Engineer: The target is a transcription regulator with a PadR N-terminal domain. Where does our 82-residue minibinder sit on it?

Target sequence: MKAETLRGNLEGMLLSVLEPGELHGYAVIEELKRRSGDAINLPTGTVYPALHRLEAAGLVGSEWSRHNGRRRRNYYLTAAGRRALADKRTAWREVSSVISVVLGGEA

Starting binder: SLKEGDKIKALVYFDVDEDGEERYNLFLFVDDELKVSVKFPPSVTSVTVTVEGFTFDIKNIGEDSEIDVIVYVNPGETIELQ

This is the structural model for those sequences.
């Protein structure tokens, strides 16, 4: 699935992936893959800039950990990030419900 | 093209990649727009990137930690990260 198809929803999915606990950047990519049954396979050039934007917005924080003698960022949700995630879930439920009614073809 | 007062940001992240290899990922932005996305092995300690005629020298990569920089540049300026 292409990143353009996910536009407008990537940030919400990243917040959702971080809800259970901290993850380093590649682990976020792998978790998106796992949850989607391999339908989502995003490059680092898409995911890391999005994590940076979420951190700049105060929705995600990061802290360093050691990996093979080098420092690596681990991302986590802030309180604001948890609130933003809840809002995105509510918005998505409303939008998807409306689109499903108009398109028909429910399963 | 870059001009005086443009916001330049360079992000360097160390992590594994989809092939399981450790890499540094460099992302360079001009006014929050991604212009450069490159990866390099952790044995690389410096990288030179060019954006719209400007040269950025990023040094001391891979010795201590991930490098994260936000700068403003004047035309013709070379930016050195340490």
């Amino acid at each position: 699935m292409k990143a353009e198809t996910l536009r407008g929803n990537l940030e919400g999915m990243l917040l959702s992936v971080l809800e259970p606990g901290e993850l380093h950047g590649y682990a976020v990519i792998e978790e998106l893959k796992r949850r989607s049954g391999d339908a989502i396979n995003l490059p680092t050039g898409t995911v890391y800039p999005a994590l940076h934007r979420l951190e700049a917005a105060g929705l995600v924080g990061s802290e360093w950990s050691r990996h093979n003698g080098r420092r690596r960022r681990n991302y986590y949700l802030t309180a604001a990030g948890r609130r933003a995630l809840a809002d995105k879930r509510t918005a998505w439920r409303e939008v998807s419900s409306v689109i499903s009614v108009v398109l028909g073809g429910e399963a | 093209s870059l001009k005086e007062g443009d916001k330049i940001k360079a992000l360097v992240y160390f992590d594994v990649d989809e092939d399981g290899e450790e890499r540094y990922n460099l992302f360079l932005f001009v006014d929050d727009e991604l212009k450069v996305s490159v990866k390099f092995p952790p044995s690389v300690t410096s990288v030179t990137v060019t954006v719209e005629g400007f040269t950025f020298d990023i040094k001391n990569i891979g010795e201590d930690s991930e490098i994260d920089v936000i700068v403003y540049v004047n035309p013709g300026e070379t930016i050195e990260l340490q």

Analyst: The site combines a helical surface, including the target's Tyr26, Thr44, Gly45, Tyr48, Pro49 and His52, with a neighboring arginine-rich stretch. The binder meets it mainly through its first two strands. All structures and outcomes here are computed, and none has been tested experimentally.

Engineer: The starting design is our reference. What happens with V16K, L34D and V73I?

Analyst: The modelled interaction gets weaker. Binder Val16 lies against target Tyr26 in the reference, Leu34 grazes Gly45 and Pro49, and Val73 has no consistent partner. The candidate has no reliable placement, so the cause stays open.

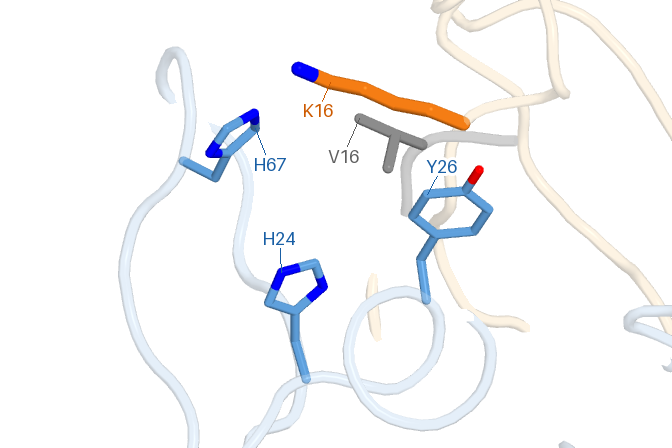
V16K is overlaid on the earlier pose near target His24, Tyr26 and His67, with the old side chain gray, the new one orange and target residues blue. The close-ups each come from a single predicted structure, whose polar contacts are dashed; the text goes by what most predictions agree on, which may be fewer bonds.

Engineer: What about E22D, in the second strand?

Analyst: It is predicted to be beneficial and becomes the reference. Glu22 hydrogen-bonds to target Asn68, whereas Asp22 bonds to both Asn68 and His67. The binder's Glu18 backbone also gains a hydrogen bond to target Tyr26. The shorter side chain probably positions its carboxylate better.

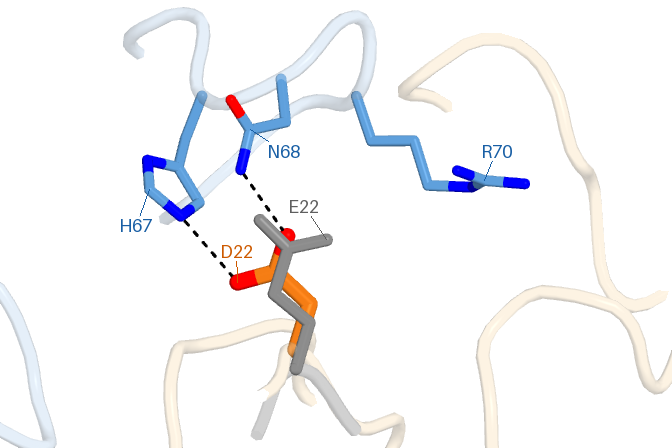
E22D is shown with target His67, Asn68 and Arg70.

Engineer: And F27Y, on the same strand?

Analyst: That is predicted to be neutral, so Phe27 stays. Both rings cover target Gly45, Tyr48 and Pro49, and tyrosine adds hydrogen bonds to the backbone of Thr44 and Gly45. Those may only repay the cost of taking its hydroxyl out of water.

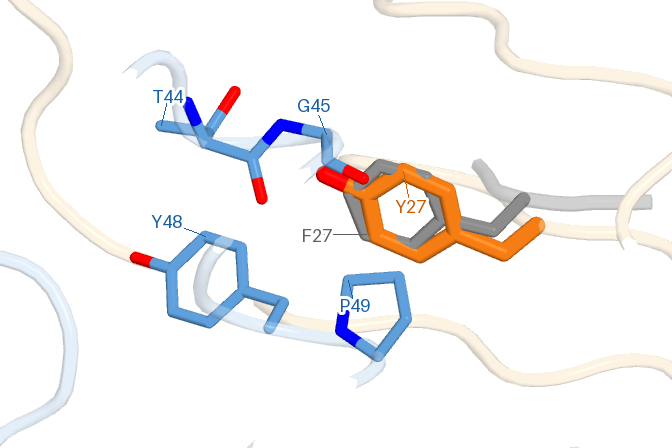
F27Y appears beside target Thr44, Gly45, Tyr48 and Pro49.

Engineer: How do L11M, E18D and F27I fare together?

Analyst: The calculation strongly disfavors them. Met11 rests on target His52 as leucine does, but Asp18 loses the backbone bond to Tyr26, and Ile27 keeps only Pro49 from the patch that phenylalanine covers. Losing that broad ring is a plausible cause, though it isn't isolated.

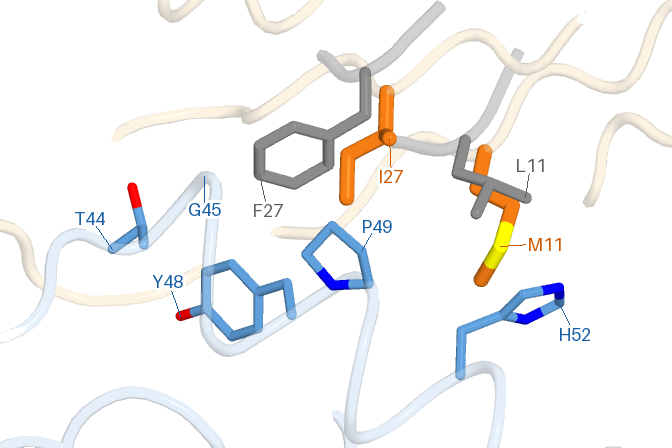
F27I and L11M are shown with target Thr44, Gly45, Tyr48, Pro49 and His52.

Engineer: Suppose we combine L11V, D22L and I67L.

Analyst: The modelled interaction gets much weaker, with no dependable pose. Leucine cannot make Asp22's hydrogen bonds to target His67 and Asn68, and valine shortens the side chain meeting His52. Either could matter, while binder Ile67 has no regular contact to lose.

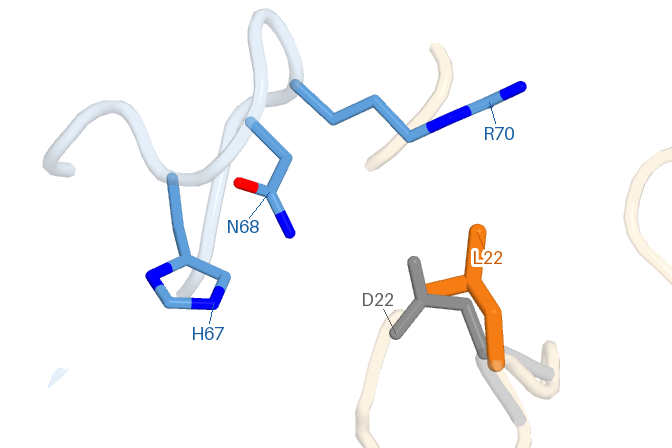
D22L is drawn with target His67, Asn68 and Arg70.

Engineer: What do F14R, E18F and F27H do?

Analyst: They are predicted to be highly deleterious, leaving the binder's position uncertain. Arginine replaces a ring lying against target His67 and Arg70, which might cause repulsion. Histidine brings polarity to Phe27's patch, and position 18, whose backbone bonds to Tyr26, turns hydrophobic. Their effects can't be separated.

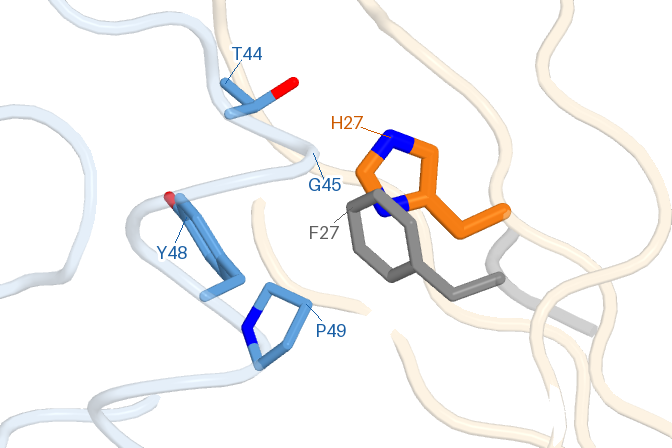
F27H is shown beside target Thr44, Gly45, Tyr48 and Pro49.

Engineer: Take D15W, P42E and S65Y.

Analyst: This set is heavily disfavored by the calculation, and no convincing complex emerges. In the reference, Asp15 hydrogen-bonds to target His24, Tyr48 and the backbone of Gly25 and Tyr26, and forms a salt bridge with Arg72. Bulky, uncharged tryptophan is unlikely to preserve that network. Replacing Pro42 could also disturb its contact with Arg70, while Ser65 has no steady partner.

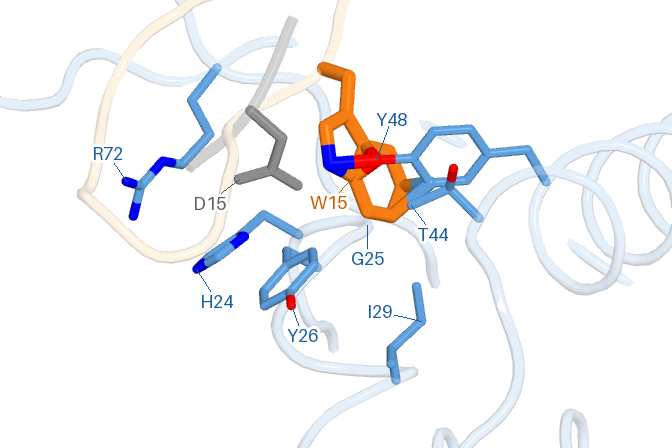
D15W appears among target His24, Gly25, Tyr26, Thr44, Tyr48 and Arg72.

Engineer: What about L34P, F40L and E63D?

Analyst: The modelled interaction gets stronger, making this the reference. Leu34 only brushes target Gly45, while Pro34 sits against Pro49. Neither Leu40 nor Asp63 holds a contact. Binder Asn25 now meets Tyr48, Phe29 meets His52 and Glu18 leans on Tyr26, although Phe27 leaves Thr44. A closer fit on the helical surface may explain the gain, but no single substitution can be credited.

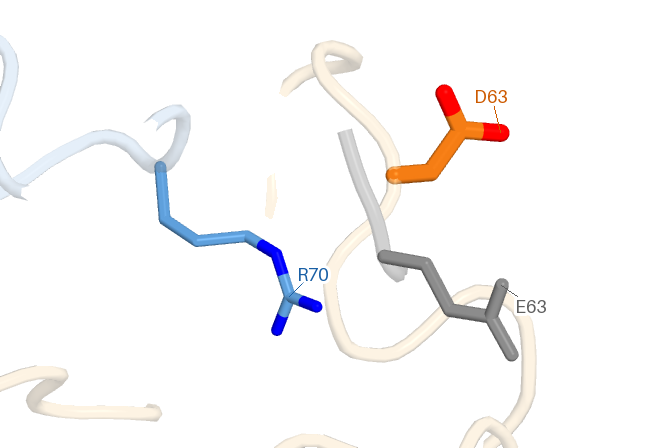
E63D is shown with target Arg70.

Engineer: And K9E alone, in the first strand?

Analyst: The modelled interaction becomes far weaker, and the pose is unreliable. Lys9 only grazes target His52 in this reference, so contacts don't explain the size of the loss. Charge reversal may hurt, since the binder is already acidic and the site includes Glu55.

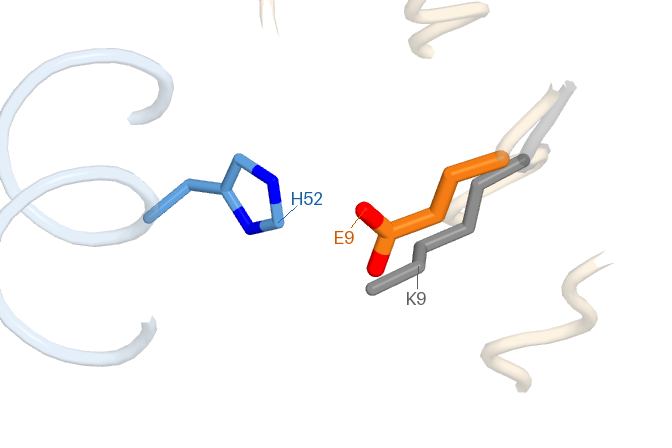
K9E is overlaid on the earlier pose beside target His52.

Engineer: How about V16K, E18D and V73T?

Analyst: The calculation disfavors them by a wide margin and finds no trustworthy arrangement. Val16 and Glu18 both rest on target Tyr26, so that contact may suffer. Val73 has no stable target contact, though a polar threonine could affect the binder's own strand packing.

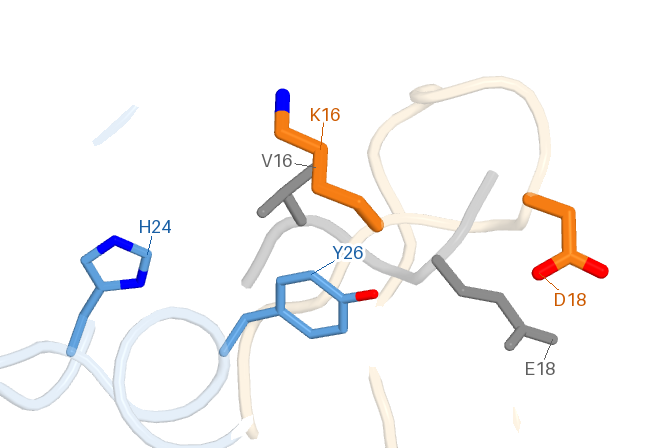
V16K and E18D are overlaid on the earlier pose near target His24 and Tyr26.

Engineer: What does V16K do by itself?

Analyst: It is predicted to be strongly deleterious. Lys16 still lies against target Tyr26, but binder Glu18 loses its contact with that ring. In this setting, the longer, charged side chain seems to disturb its neighbor's fit.

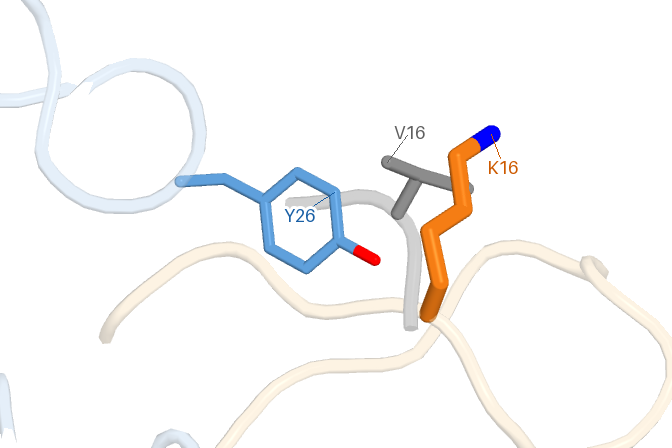
V16K is shown at target Tyr26, with the old binder laid onto the new pose.

Engineer: Consider F29K, P42W and D68E.

Analyst: The modelled interaction weakens sharply, with no clear placement. Lysine replaces a ring covering target Pro49 and His52, tryptophan crowds a loop whose backbone bonds to Arg70, and glutamate lengthens the side chain paired with Arg73. Any of these could contribute.

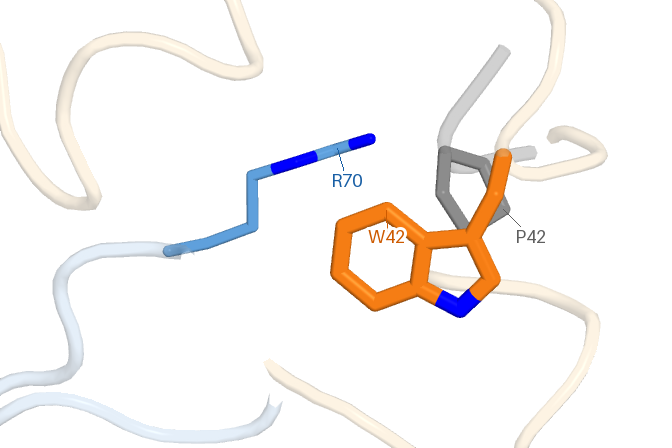
P42W is overlaid on the earlier pose near target Arg70.

Engineer: What happens with L11A, V16K and E18D?

Analyst: This candidate is favored by the calculation and becomes the reference. Ala11 gives up target His52, Asp18 leaves Tyr26, and Lys16 stays on Tyr26. The binder shifts, moving Phe14 from His67 and Arg70 onto Tyr26 and Arg72, with a backbone hydrogen bond to Tyr48. Trimming Leu11 may permit this arrangement, but that substitution isn't isolated. The effect of V16K evidently depends on the changes accompanying it.

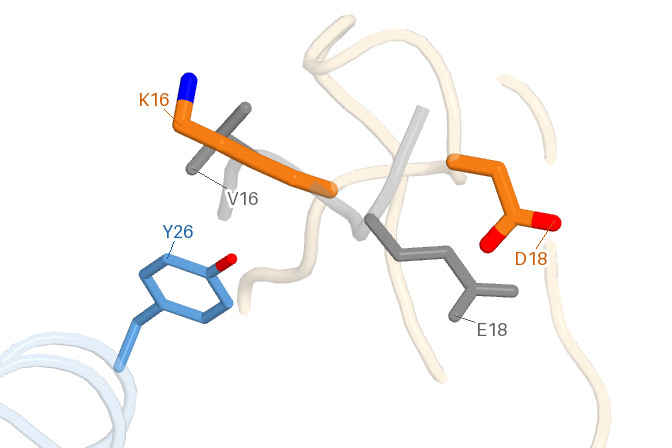
V16K and E18D are shown at target Tyr26, with the old binder laid onto the new pose.

Engineer: And Y13H, on the first strand?

Analyst: It makes the modelled interaction much weaker. His13 keeps tyrosine's contact with target Tyr48 and adds a hydrogen bond to His52. However, binder Phe14 leaves Arg72, and Asp64 and Ser65 lose hydrogen bonds to Arg72 and Arg71. The smaller ring may seat the binder differently, costing more than the new bond provides.

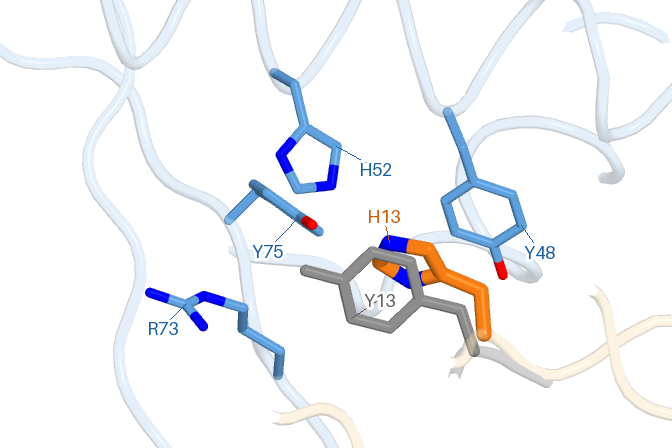
Y13H appears with target Tyr48, His52, Arg73 and Tyr75.

Engineer: How do F29Y, I67T and D68S compare?

Analyst: They are predicted to be deleterious. Tyr29 preserves the contacts with target Pro49 and His52, but Ser68 loses aspartate's salt bridge to Arg73 and its contact with Trp64. Thr67 drops isoleucine's light contacts, and binder Asp64 and Ser65 lose hydrogen bonds. The damage probably lies along the target's arginine-rich strand.

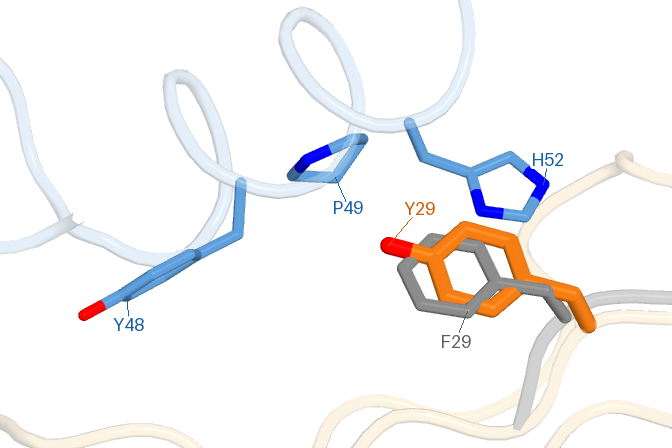
F29Y is shown with target Tyr48, Pro49 and His52.

Engineer: What about S37I, in the third strand?

Analyst: The calculation strongly disfavors it. Ser37 just reaches target Gly45, and isoleucine makes no lasting contact. Binder Glu66 gains a salt bridge to Arg73 but approaches the like-charged Glu55, while Asp64 and Ser65 lose their bonds to Arg72 and Arg71. The added bulk may act indirectly by displacing the binder.

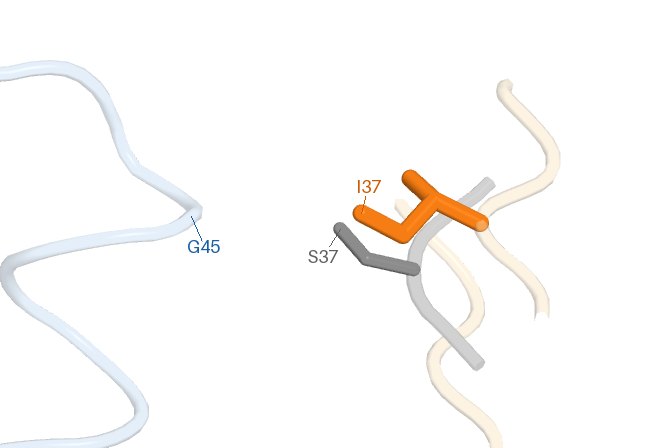
S37I is drawn beside target Gly45.

Engineer: Suppose we make K16S, D64E and I67W.

Analyst: The modelled interaction gets weaker. Ser16 still touches target Tyr26, and Trp67 gains a backbone hydrogen bond to Arg71, but Glu64 loses aspartate's salt bridge to Arg70 and backbone bond to Arg72. The binder shifts, taking Phe14 off Tyr26, Tyr48 and Arg72. The longer acid may fit poorly, though it isn't tested alone.

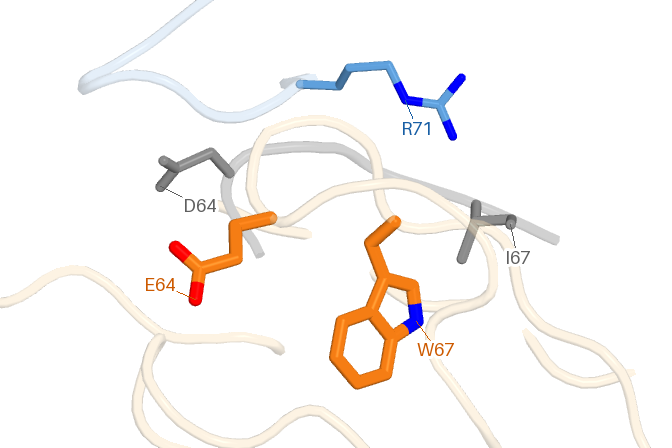
D64E and I67W are shown near target Arg71, with the old binder laid onto the new pose.

Engineer: And F14Y, Y24F and F27L?

Analyst: Together they are predicted to be severely deleterious. Tyr14 keeps target Tyr26 and Tyr48 but loses Arg72, and position 24 trades a faint Arg72 contact for Arg70. Leu27 merely skims Thr44 and Gly45, abandoning Tyr48 and Pro49. As the pose shifts, binder Phe29 leaves His52 and Pro34 leaves Pro49. This again suggests that position 27 needs a broad ring.

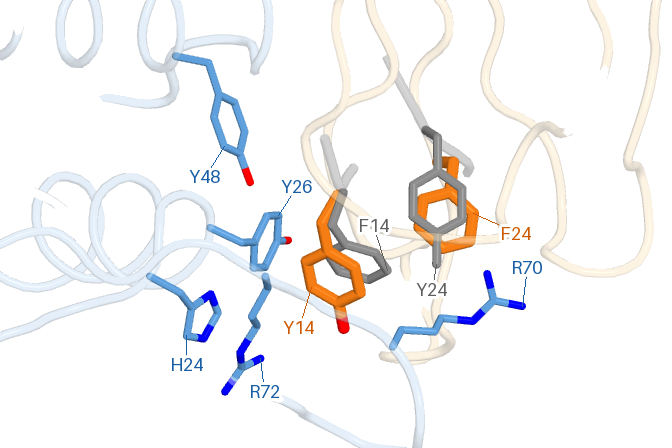
F14Y and Y24F are shown with target His24, Tyr26, Tyr48, Arg70 and Arg72.

Engineer: Which design comes out best overall?

Analyst: The one carrying L11A, V16K, E18D, E22D, L34P, F40L and E63D. Its interface is confidently modelled, and its predicted interaction is far stronger than the starting design's.

Final binder: SLKEGDKIKAAVYFDKDDDGEDRYNLFLFVDDEPKVSVKLPPSVTSVTVTVEGFTFDIKNIGDDSEIDVIVYVNPGETIELQ

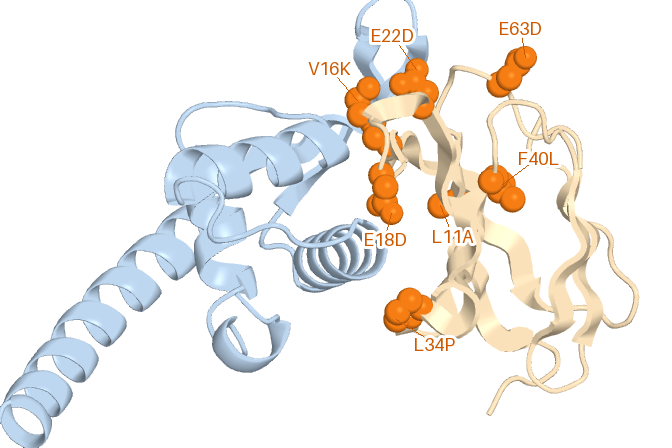
The whole final complex shows the target in pale blue and the binder in pale orange, with side chains that differ from the start as orange spheres.

Engineer: So what does this target want from a binder?

Analyst: The predictions favor aromatic rings over its helical surface: binder Tyr13 on target Tyr48, Phe14 on Tyr26 and Arg72, Phe27 across Gly45, Tyr48 and Pro49, and Phe29 on Pro49 and His52. Position 27 also tolerates tyrosine. Around these, binder Pro34 meets Pro49, Lys9 and Asp32 meet His52, and Asp15 and Asn25 hydrogen-bond to Thr44.

Along the arginine-rich strand, they favor short acids and backbone hydrogen bonds. Binder Asp64 pairs with target Arg70 and Asp68 with Arg73, while Ser65 and Glu66 bond to the strand's backbone.

They argue against glutamate at binder position 9, histidine at 13, isoleucine at 37 and, less certainly, aliphatic side chains at 27. Lys16 is favored only alongside Ala11 and Asp18, so substitutions need judging in context.